Side-chain choices in an antibody against a Pseudomonas DUF6957 protein

A phenylalanine on a helix is the landmark of this site on the target, a DUF6957 domain-containing protein from Pseudomonas. The binder, an antibody Fv, meets that ring with both its heavy chain (HC) and its light chain (LC). Nothing here was measured: every structure and outcome is a computed prediction.

Target sequence: MNLAGLVELLSGGERLPGCELAHSDAVALVGFYFPGRAYCLVADWTVVDIAVSPRQLKAVVRRGVTPTLVNALCVIHDSKGRFPRGHWVRTSLGVSFTHDCLFETKNTVYVLMGPGRRVRTDLDVAQSLY

Starting design: VH: QVQLQESGPGLVKPSETLSLTCTVSGFPVSNYNLHWVRQAPGKGLEWLGVINHSAQTVYNTPFTSRLTISVDTSKNQFSLKLSSVTAADTAVYYCAREDSGSLGHWGQGTLVTVSS VL: EIVLTQSPDFQSVTPKEKVTITCRASQSVGYGLHWYQQKPDQSPKLLIKHASELESGIPSRFSGSGSGTDFTLTINSLEAEDAATYYCQQVKALLQTFGQGTKLEIK

This is the structural model for those sequences.
Amino acid sequence: MNLAGLVELLSGGERLPGCELAHSDAVALVGFYFPGRAYCLVADWTVVDIAVSPRQLKAVVRRGVTPTLVNALCVIHDSKGRFPRGHWVRTSLGVSFTHDCLFETKNTVYVLMGPGRRVRTDLDVAQSLY
Amino acid sequence: QVQLQESGPGLVKPSETLSLTCTVSGFPVSNYNLHWVRQAPGKGLEWLGVINHSAQTVYNTPFTSRLTISVDTSKNQFSLKLSSVTAADTAVYYCAREDSGSLGHWGQGTLVTVSS
Amino acid sequence: EIVLTQSPDFQSVTPKEKVTITCRASQSVGYGLHWYQQKPDQSPKLLIKHASELESGIPSRFSGSGSGTDFTLTINSLEAEDAATYYCQQVKALLQTFGQGTKLEIK
Repeated sequence: MNLAGLVELLSGGERLPGCELAHSDAVALVGFYFPGRAYCLVADWTVVDIAVSPRQLKAVVRRGVTPTLVNALCVIHDSKGRFPRGHWVRTSLGVSFTHDCLFETKNTVYVLMGPGRRVRTDLDVAQSLY
Repeated sequence: QVQLQESGPGLVKPSETLSLTCTVSGFPVSNYNLHWVRQAPGKGLEWLGVINHSAQTVYNTPFTSRLTISVDTSKNQFSLKLSSVTAADTAVYYCAREDSGSLGHWGQGTLVTVSS
Repeated sequence: EIVLTQSPDFQSVTPKEKVTITCRASQSVGYGLHWYQQKPDQSPKLLIKHASELESGIPSRFSGSGSGTDFTLTINSLEAEDAATYYCQQVKALLQTFGQGTKLEIK
């Protein structure tokens, strides 16, 4: 386990503003930009950019995703009731990240509420949190 | 080549409905968020509203009771209707296409004068 | 509604000067702020997106900075063709807004 990478993942990285709207306005935002999609409001989040080889990058691009995911410590509200309030979530790989707060995966758009962080790490460090 | 062009009557009588069409080329209207923005003579830009690819709309607060934005995918057009107009609605009206959150492509604008 | 207040409203400027225009939001918009240039009788033209990203084809003398509530557009060596009105726009909220504009004139 890379201790320096784990410290960066847990406490370092760039600060990002996230969604600073009220929850009802955030729901309206995601409903407008991703109509009909399942969404999940989350807090205490970190966007994790995973360092990948050129071969790995080619594979994720072929799947229509990016080598990026979100760890969030607190689910606020899941539109489909799939994720209980207060539980943590680690997303699948993202398709897009827009408006400082709309992290789209293939199945769910995660709305990143309040300030959070963005870190870069390698794959083994990202996986060691589980 | 992405182009947007506003069209409609340049003169509208008070209390009537202002109706404009934006004809686009180089992209299908169904794939983009499309905006209307206006500018009264000598004044700043005023955002009117937006329509998304599912025909959902968001209107600026003063216009929620009077404004309708709609899309016609078969003609590759989107439109604006503003009811119950007054002299305060005299402006140049612009249509614009959203590109990743910003308005990167604009029409030339068309002046609409509200006068009896 | 998120109100954007630009400063100054008007500035008379000399070519080759550095010009700074500010935009302040009534609440945080993160990086969801764009800058436009509008010359007389023309449509607005996108200059800066997401606070600091220069739009393709825009001269490098233009730059943007800031996040949250305080934003700045800078023209590092003004040229005569830069005489125009400049607008900021926020897109954080669905109800989008423009600043009132800053007009630059050549002395």

Numbering runs sequentially along each chain, with no antibody scheme. At the start, the landmark, target Phe32, lies against HC Val50, Asn52, Gln56 and Val58, and against LC Leu94. The LC loops also reach target Pro17, Gly18, Glu20, Leu21 and Asp100. Each trial makes one mutation in the parent, the best design so far, and is judged against it.

The first trial is LC Gly32Val, in CDR-L1, where the glycine only grazes target Asp100. In silico, the mutation should raise affinity, and it joins the parent. Valine rests against target His99 and Asp100, probably filling space that glycine leaves empty.

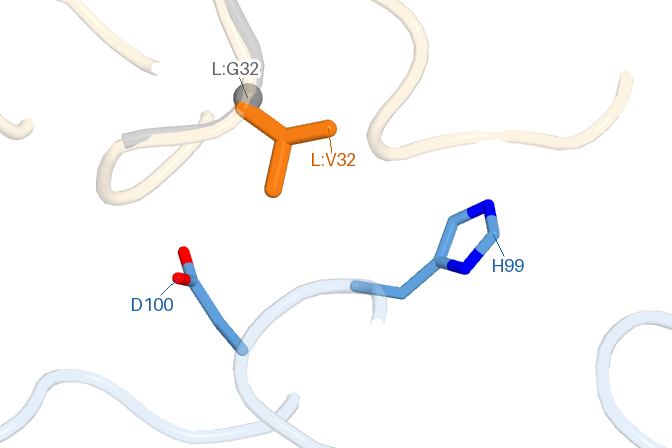
LC Gly32Val beside target His99 and Asp100, with the old residue gray, the new one orange and the target's residues blue. In every panel, a dashed line is a polar contact in that particular model; the text goes by what most predictions agree on, which may be fewer bonds.

LC Lys92Asp reverses a charge in CDR-L3, where the lysine hydrogen-bonds to the backbone of target Gly18 and forms a salt bridge with target Asp100. Here predicted binding suffers badly, and the parent stands. The variant has no reliable placement on the target. A short acid cannot donate lysine's hydrogen bond and is probably repelled by the target's aspartate.

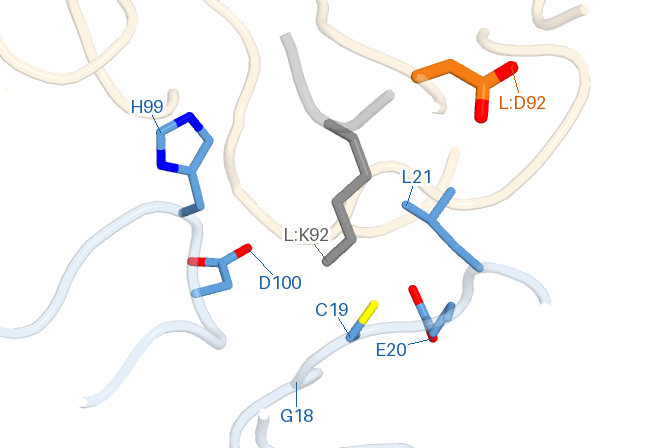
LC Lys92Asp laid onto the parent's pose, with target Gly18, Glu20 and Asp100.

HC Gly101Glu adds a side chain at a CDR-H3 position with no consistent target contact. Put simply, the binder is predicted to stick more tightly, and the mutation is carried forward. Glutamate lies along target Thr98 and His99 and hydrogen-bonds to the latter's backbone, so its reach seems to extend the interface.

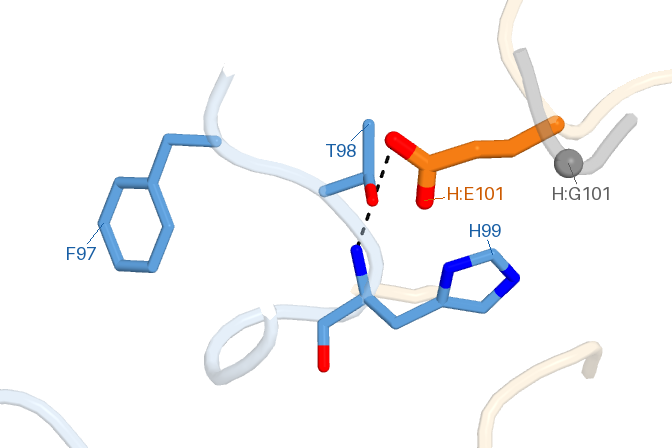
HC Gly101Glu with target Phe97, Thr98 and His99.

HC His53Ser shrinks a CDR-H2 residue that leans on target Pro35. The computed outlook is neutral, and histidine stays. Serine makes no lasting contact, which suggests that touching the proline from here adds little.

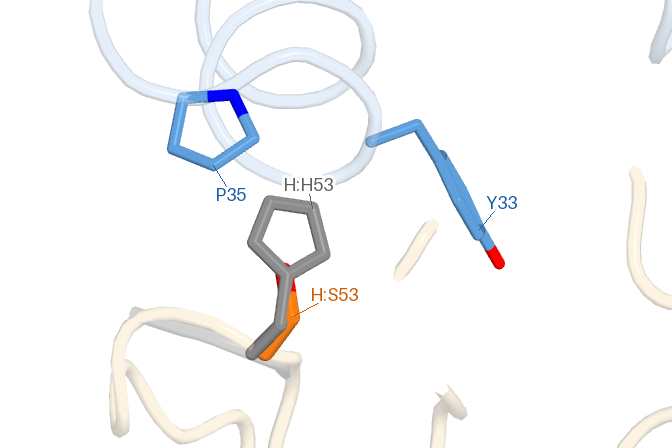
HC His53Ser with target Tyr33 and Pro35.

LC Val32His puts a ring where valine meets target His99 and Asp100. In silico, this should lower affinity sharply, so valine remains. No trustworthy complex emerges to inspect, but the larger, polar ring may not fit the space.

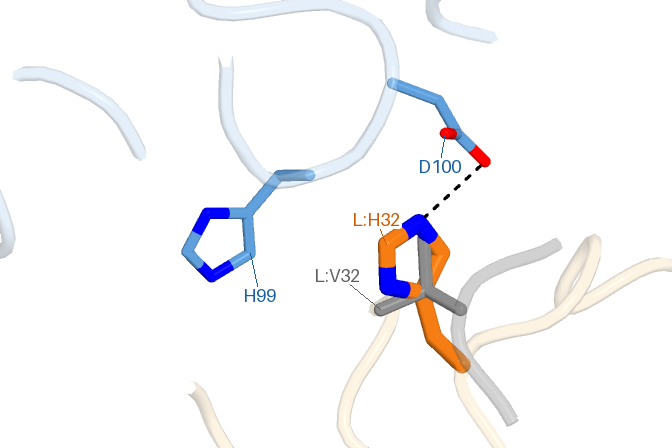
LC Val32His with target His99 and Asp100.

LC Lys92Phe replaces the lysine that bonds to target Gly18 and Asp100. With this mutation, modelled binding suffers, and lysine is kept. Phenylalanine settles against target Cys19 and Leu21, and LC Val91 gains a backbone hydrogen bond to target His99. However, LC Ser28 loses its bond to target Glu20, and LC Tyr31 leaves target Pro17. The new packing apparently cannot repay what is lost.

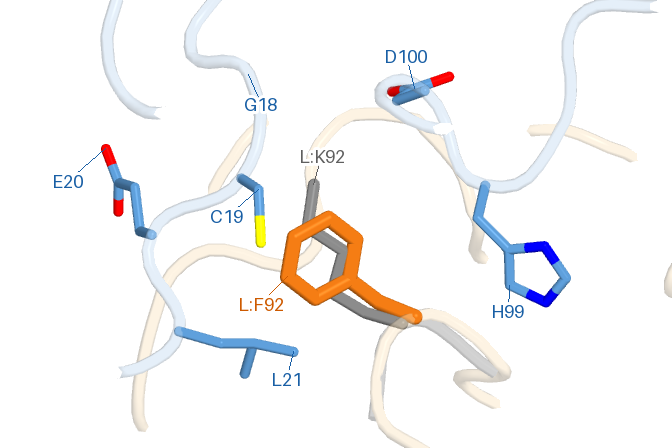
LC Lys92Phe with target Gly18, Cys19, Leu21 and Asp100.

LC Ser28Ile changes the CDR-L1 serine that hydrogen-bonds to target Glu20. The binder is expected to stick about as before, and the parent is unchanged. Isoleucine rests against the same glutamate, so either packing substitutes for the bond or the bond is worth little.

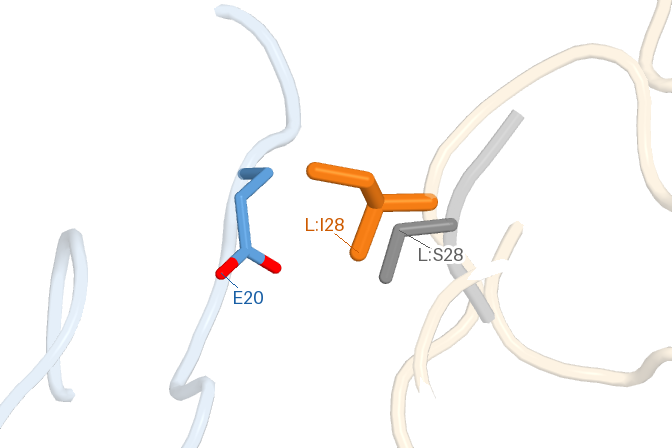
LC Ser28Ile with target Glu20.

LC Val32Arg brings a long, positive side chain to valine's place against target His99 and Asp100. The predicted outlook is strongly negative, and valine stays. Arginine touches only His99. LC Lys92 gains contact with target Glu20 and Leu21, but HC Glu101 comes off target Thr98, and LC Tyr31 loses both its contact with target Pro17 and its backbone bond to target Asp100. Despite the attractive charge nearby, the bulk probably unsettles the surrounding interface.

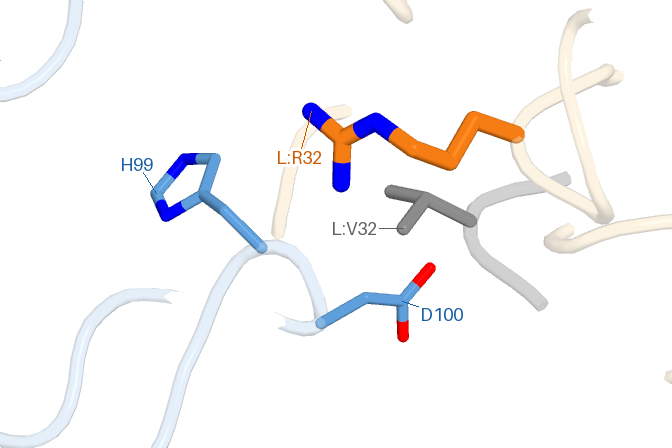
LC Val32Arg with target His99 and Asp100.

LC Leu94Asp alters the CDR-L3 leucine nestled among target Ala28, Leu29, Phe32 and Tyr33. In silico, affinity should fall steeply, and the mutation is dropped. The variant cannot be placed with confidence. A likely reason is the cost of stripping water from a charge to set it against a largely hydrophobic helix face.

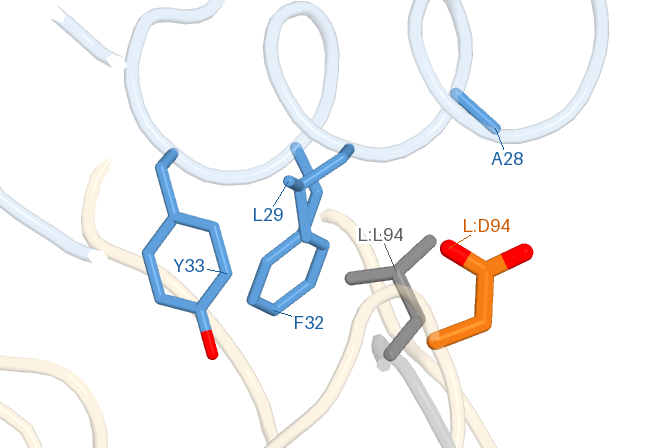
LC Leu94Asp laid onto the parent's pose, with target Ala28, Leu29, Phe32 and Tyr33.

LC Leu94Tyr offers that same helical patch an aromatic ring in place of leucine. Predicted binding suffers greatly, so leucine remains. Tyrosine keeps target Ala28 and Leu29 but loses Phe32 and Tyr33. LC Tyr31 trades target Pro17 for packing and a hydrogen bond with target Glu14, while LC Ser28 loses its bond to target Glu20 and LC Lys92 its salt bridge. The ring seems too large to sit there without shifting the LC loops.

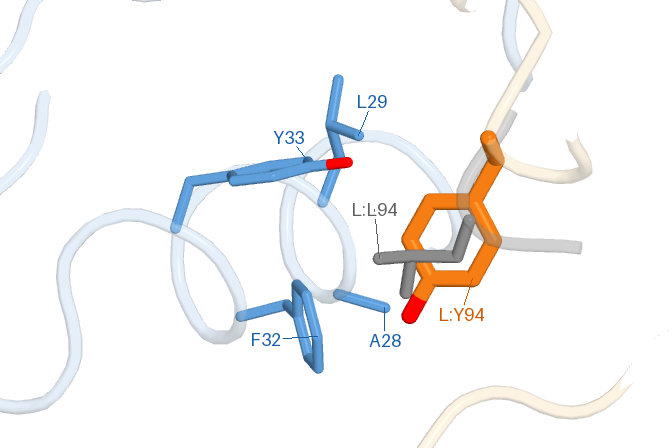
LC Leu94Tyr with target Ala28, Leu29, Phe32 and Tyr33.

LC Val29Trp enlarges a CDR-L1 residue that only brushes target Asp100. Put simply, the binder is predicted to hold less tightly, and the parent stands. Tryptophan reaches target Leu21, and HC Glu98 gains packing and a hydrogen bond with target Tyr33. Yet LC Ser28 loses its bond to target Glu20, and LC Tyr31 loses target Pro17 and its backbone bond to target Asp100. Valine may matter mainly for holding the loop in shape.

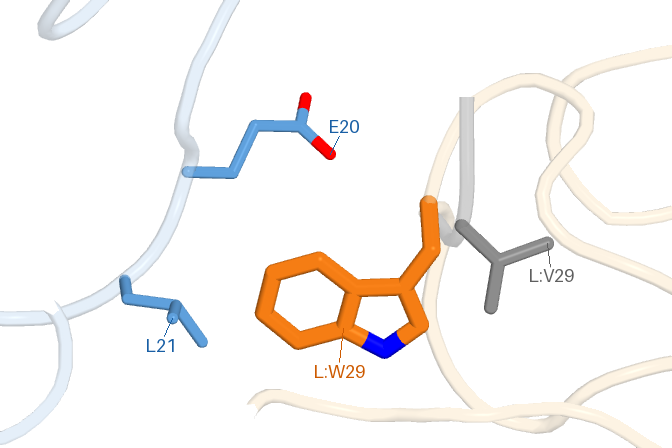
LC Val29Trp with target Glu20 and Leu21.

LC Val91Ser puts a smaller, polar residue in CDR-L3, where valine scarcely meets target Tyr33 and His99. The computed outlook is positive, and serine enters the parent. It makes a backbone hydrogen bond to target His99. LC Lys92 also bonds to that histidine's backbone while giving up its salt bridge with target Asp100. HC Glu98 now contacts and hydrogen-bonds to target Tyr33, as LC Gln96 loses its own bond there. The smaller residue plausibly lets the loops settle into a better network, although no single bond can take the credit.

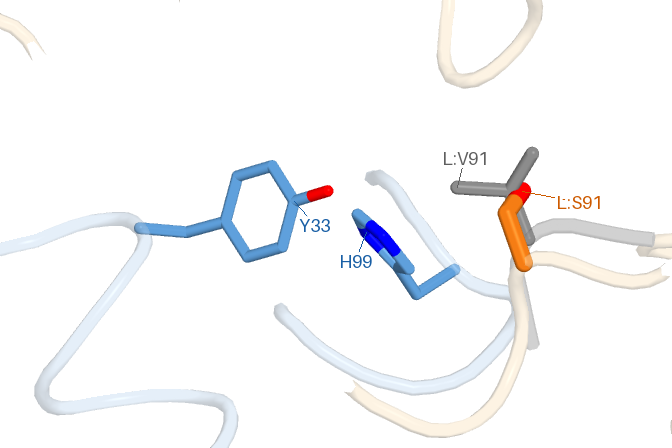
LC Val91Ser with target Tyr33 and His99.

HC His53Asn swaps the ring beside target Pro35 for an amide. In silico, affinity should be about the same, and histidine is retained. Like serine, asparagine has no persistent target contact, again suggesting that this position contributes little.

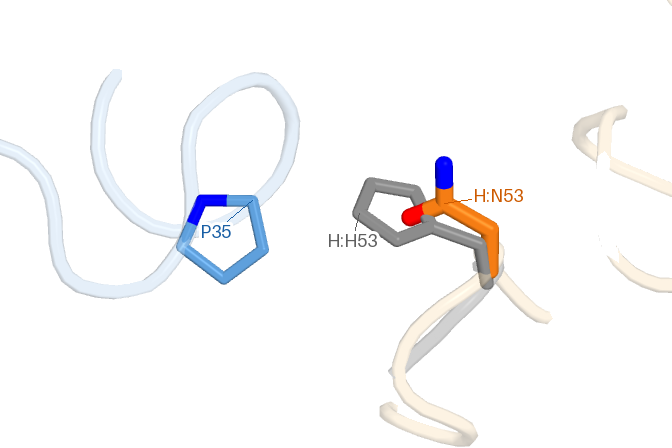
HC His53Asn with target Pro35.

LC Leu94Phe sets a purely hydrophobic ring where leucine meets target Ala28, Leu29, Phe32 and Tyr33. Modelled binding suffers severely, and leucine stays. There is no dependable bound structure to examine. Taken with tyrosine, the result suggests that the patch selects for size and shape as well as hydrophobicity.

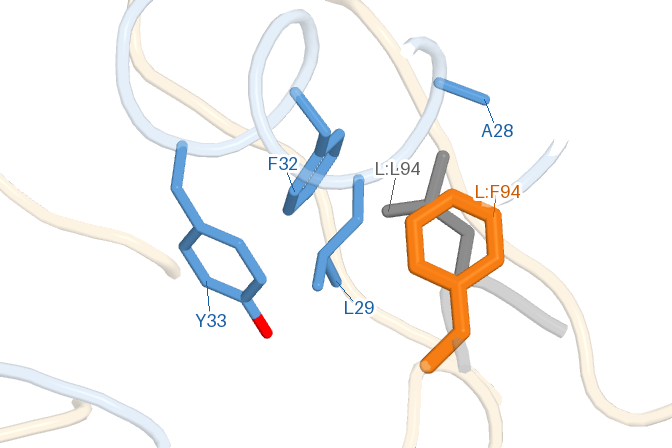
LC Leu94Phe with target Ala28, Leu29, Phe32 and Tyr33.

HC Ser30Thr adds a methyl group to a CDR-H1 residue with no regular target contact. The binder is expected to hold much as before, and serine stays. Threonine does not engage the target either, which probably explains the indifference.

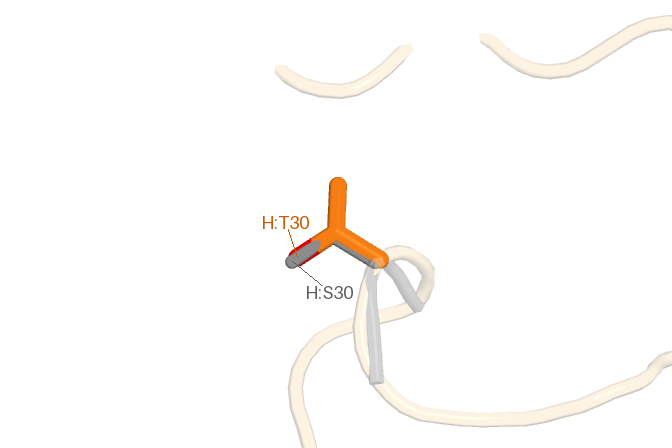
HC Ser30Thr, with no target residue near enough to draw.

LC Ala93Lys lengthens a CDR-L3 residue that just skims target Leu21. The predicted outlook is neutral, so alanine remains. Lysine forms a salt bridge with target Asp25, but the costs of shedding water and fixing a flexible chain may cancel the gain.

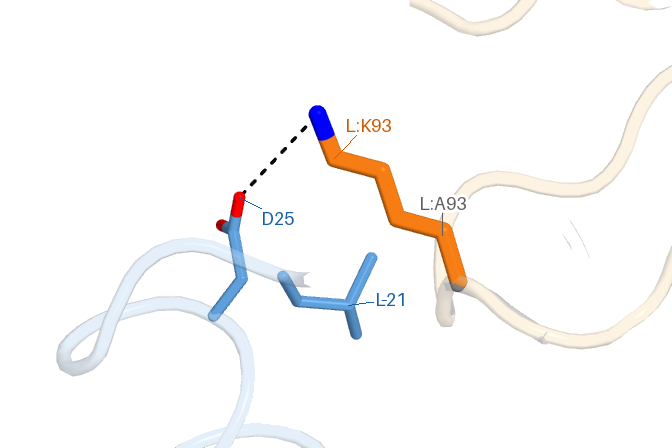
LC Ala93Lys with target Leu21 and Asp25.

LC Val29His places a polar ring where valine lightly touches target Asp100. In silico, this should lower affinity, and valine is kept. Histidine makes only glancing contact with target Glu20 and Asp100, which does not explain the loss. As with tryptophan, a poor fit within the loop is possible.

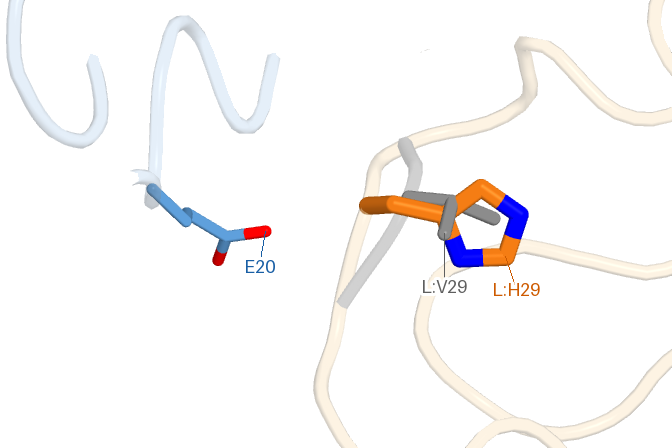
LC Val29His with target Glu20.

The best design of the series carries LC Gly32Val + HC Gly101Glu + LC Val91Ser. Its predicted binding is far better than that of the start, and its interface is modelled with confidence.

Final design: VH: QVQLQESGPGLVKPSETLSLTCTVSGFPVSNYNLHWVRQAPGKGLEWLGVINHSAQTVYNTPFTSRLTISVDTSKNQFSLKLSSVTAADTAVYYCAREDSESLGHWGQGTLVTVSS VL: EIVLTQSPDFQSVTPKEKVTITCRASQSVGYVLHWYQQKPDQSPKLLIKHASELESGIPSRFSGSGSGTDFTLTINSLEAEDAATYYCQQSKALLQTFGQGTKLEIK

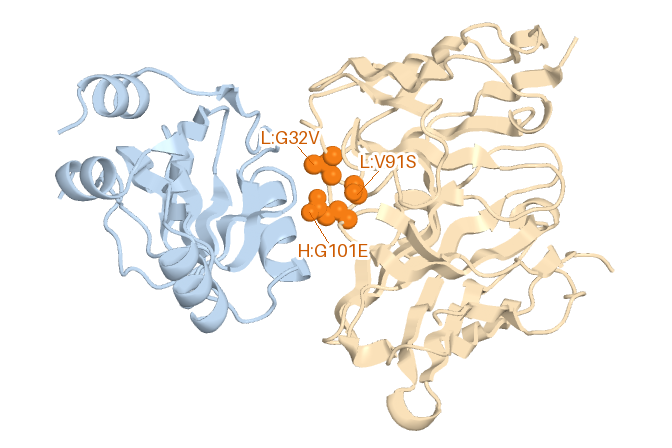
The final complex, with the target pale blue, the binder pale orange and the side chains that differ from the start as orange spheres.

The predictions favor a binder that covers the target helix around Phe32 and Tyr33 while gripping the target loop at His99 and Asp100. On the helix, they favor leucine at LC 94 over an acid or an aromatic ring, with HC Glu98 bonding to target Tyr33. CDR-H2 also surrounds target Phe32, though those contacts are not varied here. At the loop, they favor a compact valine at LC 32, a small serine at LC 91 and a glutamate at HC 101 that reaches the target backbone. Lysine is preferred at LC 92, apparently for its hydrogen bonds to the target backbone, since the best design does without its salt bridge.

The changes to avoid, by these predictions, are bulky residues at LC 29 and LC 32, and aspartate or aromatic rings at LC 92 and LC 94. HC 30, HC 53, LC 28 and LC 93 tolerate the mutations tried but gain nothing from them. A new contact is best judged together with what it costs the neighboring residues.